# Side-chain swaps in a nanobody against a DUF306 domain protein

The target was a DUF306 domain-containing protein from Mycolicibacterium.

Target sequence: MVAAAAVFAGTATVLAGPVTADADLSGTYAVTWDLSQATALKNPEVKNERWTVTPCGAGCADVKPDKGIAGQMHLVDGRWEMTRTATLMNCNPGQPDQTTTTSIDAATLEGTQRTEVHCAGKSYEGPISLVKA

Starting nanobody, numbered sequentially along the chain: QVQLVESGGGLVQAGGSLRLSCAASGYTSSIDATGWFRQAPGKEREGVAAMYTDTGIPLYADSVKGRFTISRDKGKNTVYLQMDSLKPEDTATYYCAAIKIIRGGSYFTHWGQGTQVTVSS

Computed backbone of the complex, before any changes:
Amino acid sequence: MVAAAAVFAGTATVLAGPVTADADLSGTYAVTWDLSQATALKNPEVKNERWTVTPCGAGCADVKPDKGIAGQMHLVDGRWEMTRTATLMNCNPGQPDQTTTTSIDAATLEGTQRTEVHCAGKSYEGPISLVKA
Amino acid sequence: QVQLVESGGGLVQAGGSLRLSCAASGYTSSIDATGWFRQAPGKEREGVAAMYTDTGIPLYADSVKGRFTISRDKGKNTVYLQMDSLKPEDTATYYCAAIKIIRGGSYFTHWGQGTQVTVSS
């Protein structure tokens, strides 16, 4: 990544055009969640999803997957982060059945996603990546 | 439309065992979890055990951990609840449920008609 030259003033309009990384988590993404190494699962595999993402303000993005639970990502220290919960059976009243946390680098859109299944005392995690479709 | 048929309920003495079955038909491929709920007279319905379809991870209520086991057959269209070490407080109507997460994180539950389990002391 270059620079910071004084020439930047003449080309800054081109280089400093709308910043795509922080304002542009928006649109449709192909999502790969690689659970192939998740030993807590009977059938570890790579999961593929499609997320529709809509901005909700500076550093904010609403996430609507084609499967599963919607959530909201926030930009924190160069990372998009999201926590989602589900209560399908209410097996421990007053707590969600599971929590899924997602953290991805804002520049590369790669990171980690982890699910804790609270009623089962189990968790699984793996790399996640988003590629704009 | 999904249809759920429970069987295996009955009367059993405390300490005994029963195995409930839930046969599903008409399924779409989008069912996210299948499980068992129960309701005793005068009480709210409560979750007993469930299994996520894609991961196979079972969930259990604390009151049944170590005593009840949820499983499914190879075709994944029949779900079982093995109930061991039964106690009088397990007496309830047991319902099979199929749960589908729909857009936006809402969910829809299909219920069976229920099967009675009575545990005598």

Every structure and every effect on binding described here was a model's prediction, and none was measured.

## Step 1: D54S and G104S

Swapping D54S into CDR2 and G104S into CDR3 was predicted to boost binding greatly, and this design became the incumbent. Binder Asp54 had formed a salt bridge with target Lys47, which Ser54 replaced with a backbone hydrogen bond. Binder Gly104 had only grazed target Ala70, whereas Ser104 lay against target Thr85 and hydrogen-bonded to both its backbone and its side chain.

The pose shifted too. Binder Asp32 bonded to the backbone of target Gly68, binder Ala33 met target Leu88, and binder Ile102 paired backbones with target Ala70. Binder Tyr52 lost a hydrogen bond to target Gln98, and binder Ile101 left target Gly68. The new bonds around CDR3 offered a plausible explanation, although neither swap was tested alone.

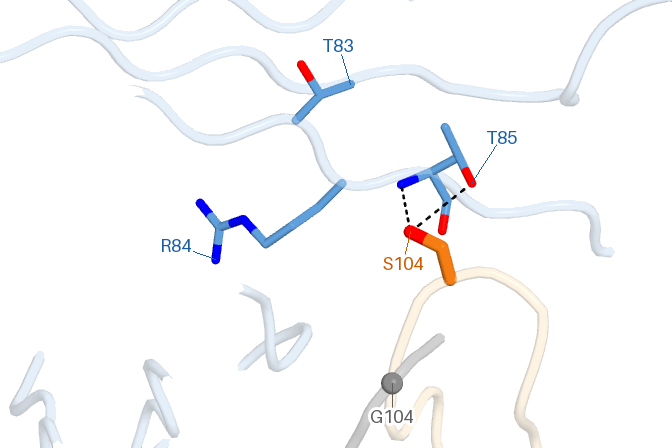
G104S beside target Thr83, Arg84 and Thr85, with the old binder laid onto the new pose, the old side chain gray, the new one orange and target residues blue. In every panel, a dashed line is a polar contact in that particular model; the text follows the consensus of the predictions, so the two can differ.

## Step 2: K100Y

The CDR3 swap K100Y ranked worse than the incumbent. Neither lysine nor tyrosine touched the target steadily here, so the effect was probably indirect. Binder Asp32 and Ser104 lost hydrogen bonds to target Gly68 and Thr85, respectively, while binder Phe37 reached target Met89 and binder Tyr52 regained its bond to target Gln98.

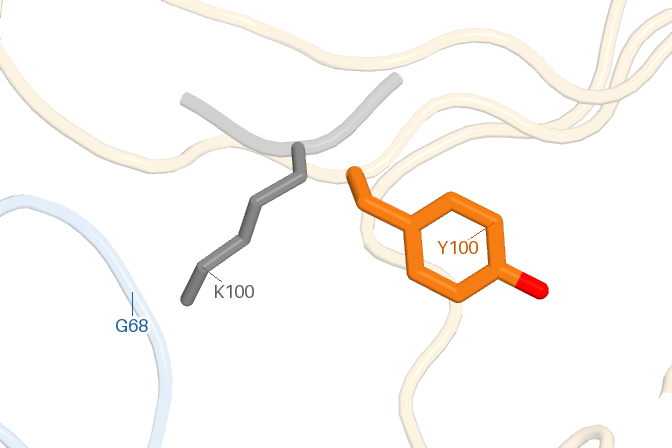
K100Y near target Gly68.

## Step 3: D32R and I101F

Combining D32R in CDR1 with I101F in CDR3 was computed to be highly unfavorable. Binder Asp32 had bonded to the backbone of target Gly68, and binder Ile101 had rested against target Ile69 and Leu88. The variant could not be placed reliably on the target. Either the charge reversal or the added bulk could have been responsible.

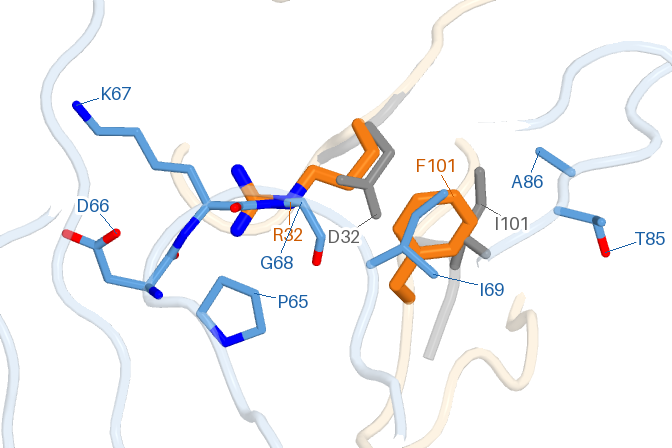
I101F and D32R laid onto the earlier pose, near target Lys67, Gly68, Ile69 and Ala86.

## Step 4: Y52N

Y52N, in CDR2, was predicted to diminish binding sharply. The ring of binder Tyr52 had lain against target Leu88 and Gln98, and with asparagine no dependable binding arrangement emerged. A short amide probably could not replace that broad packing surface.

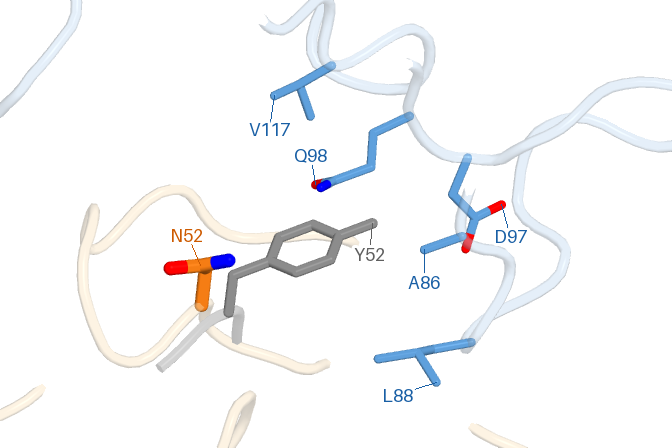
Y52N with target Leu88, Asp97, Gln98 and Val117.

## Step 5: T55V

With T55V in CDR2, the design ranked worse. Binder Thr55 had touched target Leu41 and Tyr124, but valine kept only the latter. Elsewhere, binder Tyr52 gained target Ala86 and binder Arg103 lost target Ala70. Valine resembles threonine in shape but lacks its hydroxyl, so that polar group may have helped position the loop.

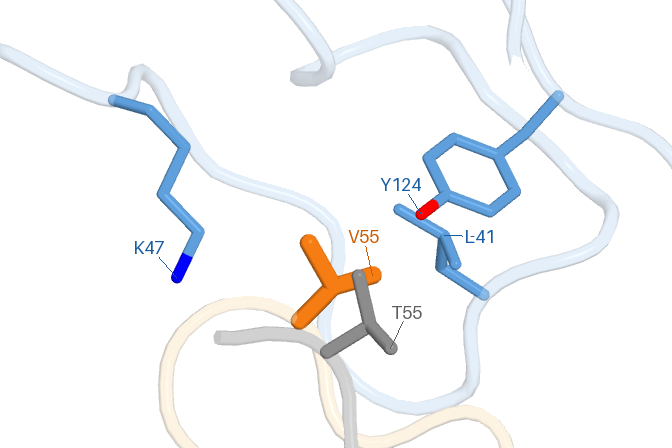
T55V beside target Leu41, Lys47 and Tyr124.

## Step 6: S54L

The CDR2 swap S54L was predicted to be neutral, and the incumbent kept its serine. Binder Leu54 preserved the backbone hydrogen bond to target Lys47 and also leaned against that residue. A bond made through the main chain can survive a change of side chain, which may explain the tolerance.

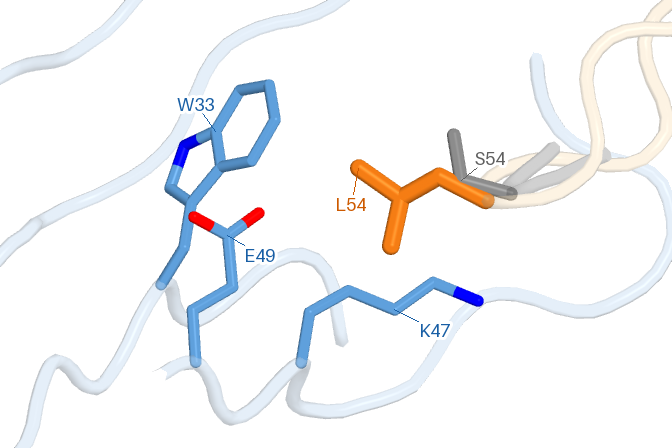
S54L near target Trp33, Lys47 and Glu49.

## Step 7: Y107R

Y107R, in CDR3, was predicted to be beneficial and was carried forward in the new incumbent. Binder Tyr107 had lain against target Thr87 and bonded to its backbone. Arginine hydrogen-bonded to the backbones of both target Thr87 and Leu88, a role suited to its long reach and several donor groups.

Binder Tyr52, Leu59 and Ile101 also picked up target Val117, Cys119 and Ala86, respectively. Together, these gains apparently outweighed the loss of binder Asp32's bond to target Gly68 and of binder Ser104's packing against target Thr85.

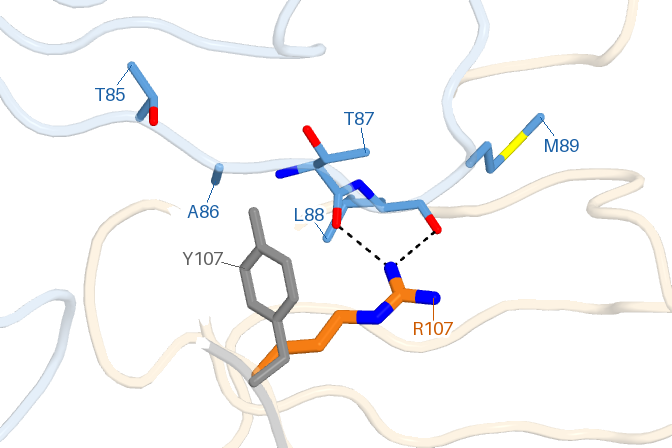
Y107R alongside target Ala86, Thr87, Leu88 and Met89.

## Step 8: S104L

Introducing S104L into CDR3 was computed to be strongly unfavorable. Binder Ser104 had hydrogen-bonded to the backbone and side chain of target Thr85, which leucine merely brushed. Binder Ile102 also lost its backbone pairing with target Ala70, and binder Tyr52 left target Val117. The small hydroxyl-bearing residue thus appeared to anchor this stretch of CDR3.

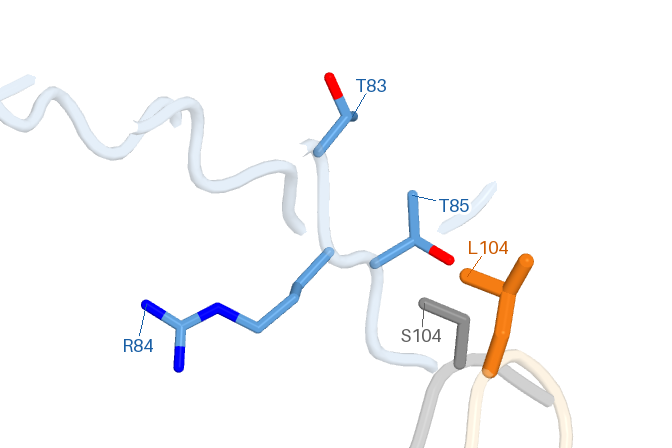
S104L opposite target Thr83, Arg84 and Thr85.

## Step 9: L59H and S104R

The pair L59H in CDR2 and S104R in CDR3 ranked far worse. Binder Leu59 had contacted target Leu88 and Cys119, and binder Ser104 had bonded to target Thr85, but the variant's placement was too uncertain to assign new contacts. Losing the serine could have sufficed, given step 8, although histidine's share remained unknown.

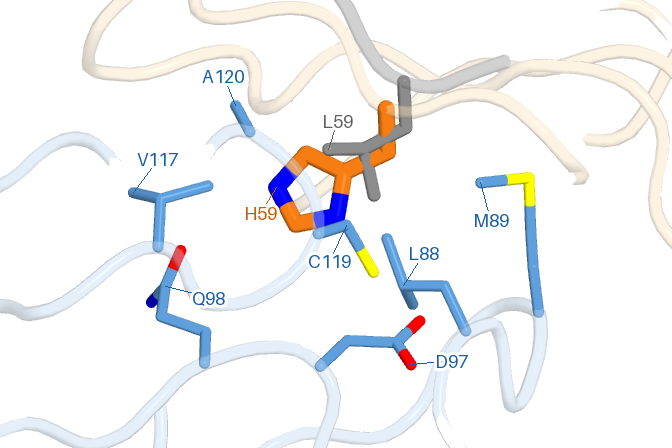
L59H with target Leu88, Met89, Val117 and Cys119.

## Step 10: I101Y

A large drop in binding was predicted for I101Y in CDR3. Binder Ile101 had nestled among target Ile69, Ala86 and Leu88, whereas tyrosine only skimmed target Asp66 and Gly68. In the shifted pose, binder Ile102 and Phe108 found target Ile69 and Leu88, respectively, but binder Tyr52, Leu59 and Ile99 each lost a nonpolar contact. The ring was probably too large for this niche, a reading that also fitted the phenylalanine in step 3.

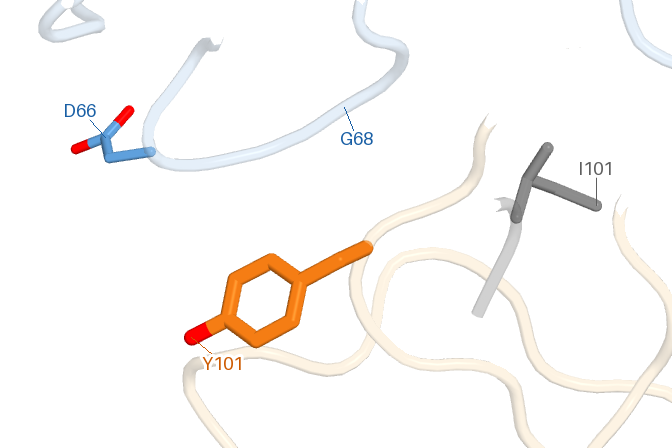
I101Y near target Asp66 and Gly68, with the old binder laid onto the new pose.

## Step 11: L59G

L59G, in CDR2, was predicted to be severely deleterious. Binder Leu59 had covered target Leu88 and Cys119, and the glycine variant yielded no trustworthy arrangement. Removing the side chain may have both emptied this space and loosened the binder's backbone.

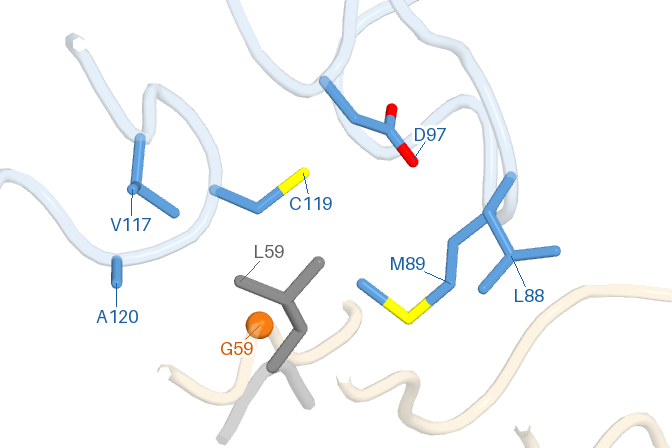
L59G near target Leu88, Met89, Val117 and Cys119.

## Step 12: A33F and Y52K

Together, A33F in CDR1 and Y52K in CDR2 ranked far below the incumbent. Binder Phe33 kept alanine's contact with target Leu88 and added target Ala86. Binder Lys52 retained tyrosine's hydrogen bond and contact with target Gln98, but not its packing with target Leu88 and Val117.

Binder Ala50 and Ile101 also lost target Met89 and Leu88, respectively, while binder Lys100 bonded to the backbone of target Gly68. Disrupted nonpolar packing was a likely cause, but the two swaps could not be separated.

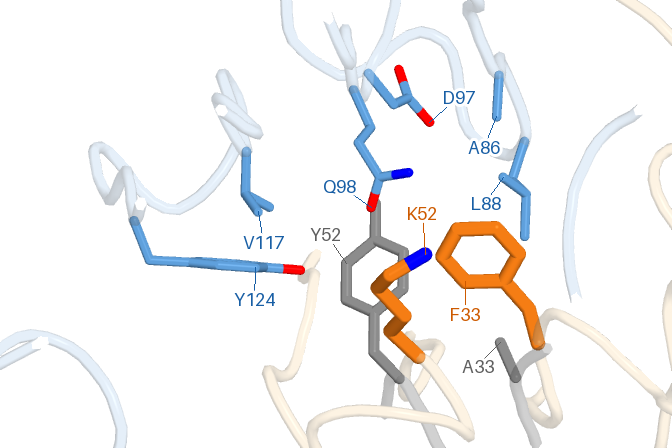
Y52K and A33F around target Ala86, Leu88, Gln98 and Val117.

## Step 13: D32S

The CDR1 swap D32S was computed to be unfavorable. Binder Asp32 had by now only a faint contact with target Gly68, while serine sat against it and bonded to its backbone. However, the pose moved. Binder Tyr52 left target Val117, touched target Ala86, and bonded to target Asp97 and the Leu88 backbone. Binder Ala33 and Thr55 lost target Leu88 and Leu41, respectively. The added hydrogen bonds seemingly did not repay the lost packing.

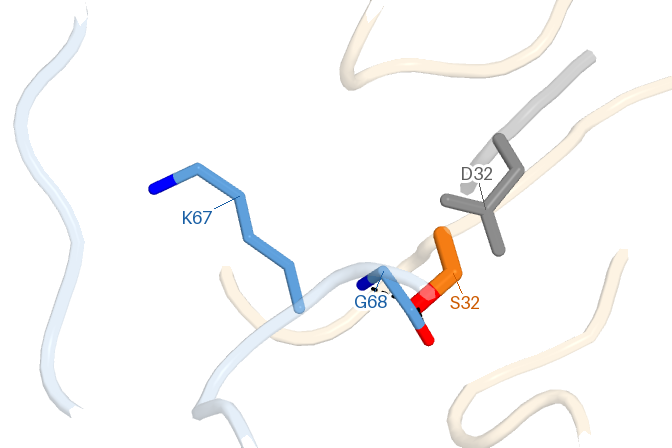
D32S beside target Lys67 and Gly68.

## Step 14: Y52H and I99Y

Pairing Y52H in CDR2 with I99Y in CDR3 was predicted to diminish binding greatly. Binder His52 kept tyrosine's interactions with target Leu88 and Gln98 but did not reach target Val117. Binder Tyr99 touched target Leu88, as isoleucine had, and added a bond to its backbone. These modest differences did not explain so large a decline.

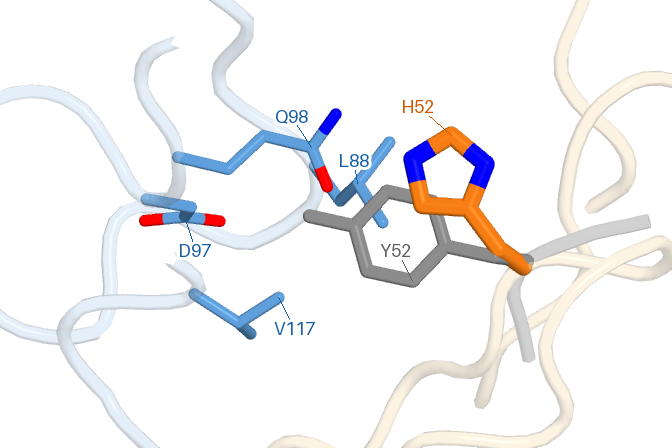
Y52H with target Leu88, Asp97, Gln98 and Val117.

## Step 15: A33V

A33V, in CDR1, ranked far worse. Valine contacted target Leu88 just as alanine had, and the only loss was between binder Ile101 and target Ala86. The contacts said little about why, but the extra bulk may have crowded the binder residues gathered around target Leu88.

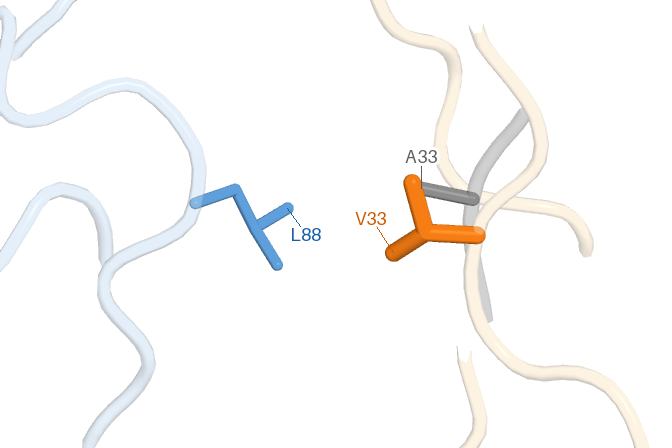
A33V against target Leu88.

## Step 16: L59T

The CDR2 swap L59T ranked about level with the incumbent and was not retained. Binder Thr59 kept leucine's contact with target Cys119 but gave up target Leu88. Set beside the glycine variant, this suggested that a modest side chain reaching target Cys119 was enough.

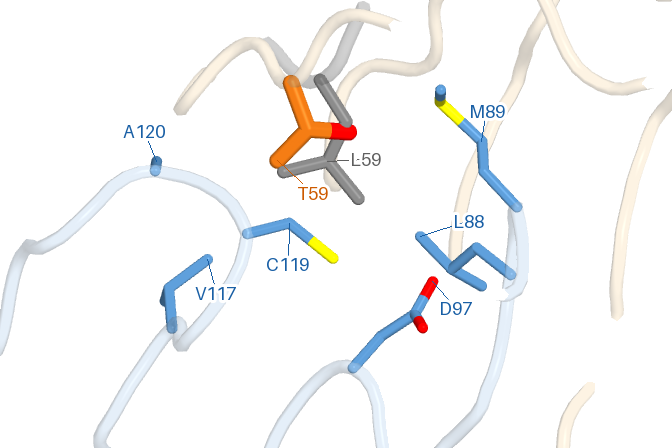
L59T near target Leu88, Met89, Val117 and Cys119.

## Step 17: A33M and Y52V

The combination of A33M in CDR1 and Y52V in CDR2 was predicted to be strongly deleterious. Binder Met33 still touched target Leu88, but binder Val52 scarcely reached target Gln98, losing tyrosine's hydrogen bond there and its packing with target Leu88 and Val117. Earlier single swaps at both positions had ranked poorly, so either could have contributed.

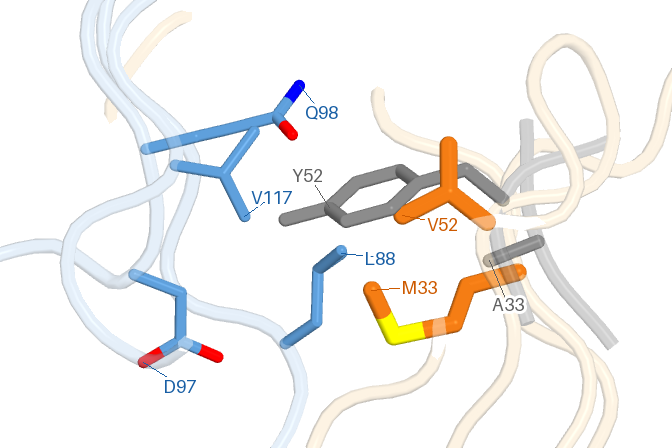
Y52V and A33M around target Leu88, Gln98 and Val117.

## What the predictions favored

The best design overall came from step 7 and carried D54S, G104S and Y107R. It ranked far better than the start, with a moderately confident predicted interface.

Final nanobody: QVQLVESGGGLVQAGGSLRLSCAASGYTSSIDATGWFRQAPGKEREGVAAMYTSTGIPLYADSVKGRFTISRDKGKNTVYLQMDSLKPEDTATYYCAAIKIIRSGSRFTHWGQGTQVTVSS

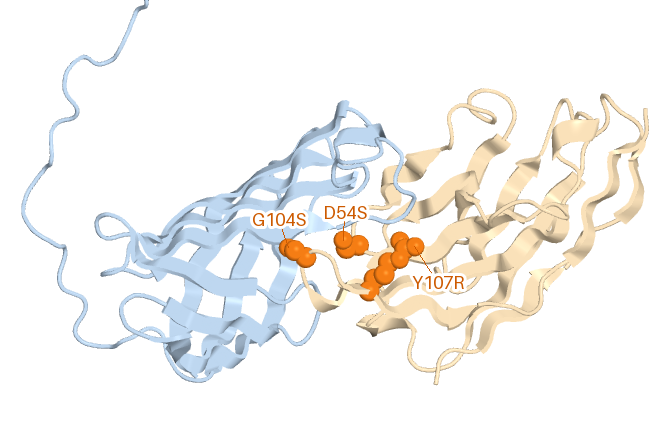
The whole final complex, with the target pale blue, the binder pale orange and the side chains that differ from the start as orange spheres.

The predictions favored a close nonpolar fit around target Leu88, supplied by binder Ala33, Tyr52, Leu59, Ile99 and Ile101. Position 33 did best small, position 101 with a branched aliphatic chain, and position 52 with a tyrosine that also reached target Gln98 and Val117. Position 59 accepted leucine or threonine against target Cys119. Binder Thr55 and Ile57 extended the interface to target Tyr124, while position 54 took serine or leucine and bonded to target Lys47 through its backbone.

In CDR3, the preferred chemistry was hydrogen bonding, largely to the target's main chain: binder Ser104 to target Thr85, binder Arg107 to target Thr87 and Leu88, and the backbone of binder Ile102 to target Ala70. The changes to avoid, by these predictions, were enlarging binder positions 33, 101 or 104, replacing Tyr52 and stripping position 59 to glycine. Smaller penalties argued for keeping binder Asp32, Thr55 and Lys100 as well.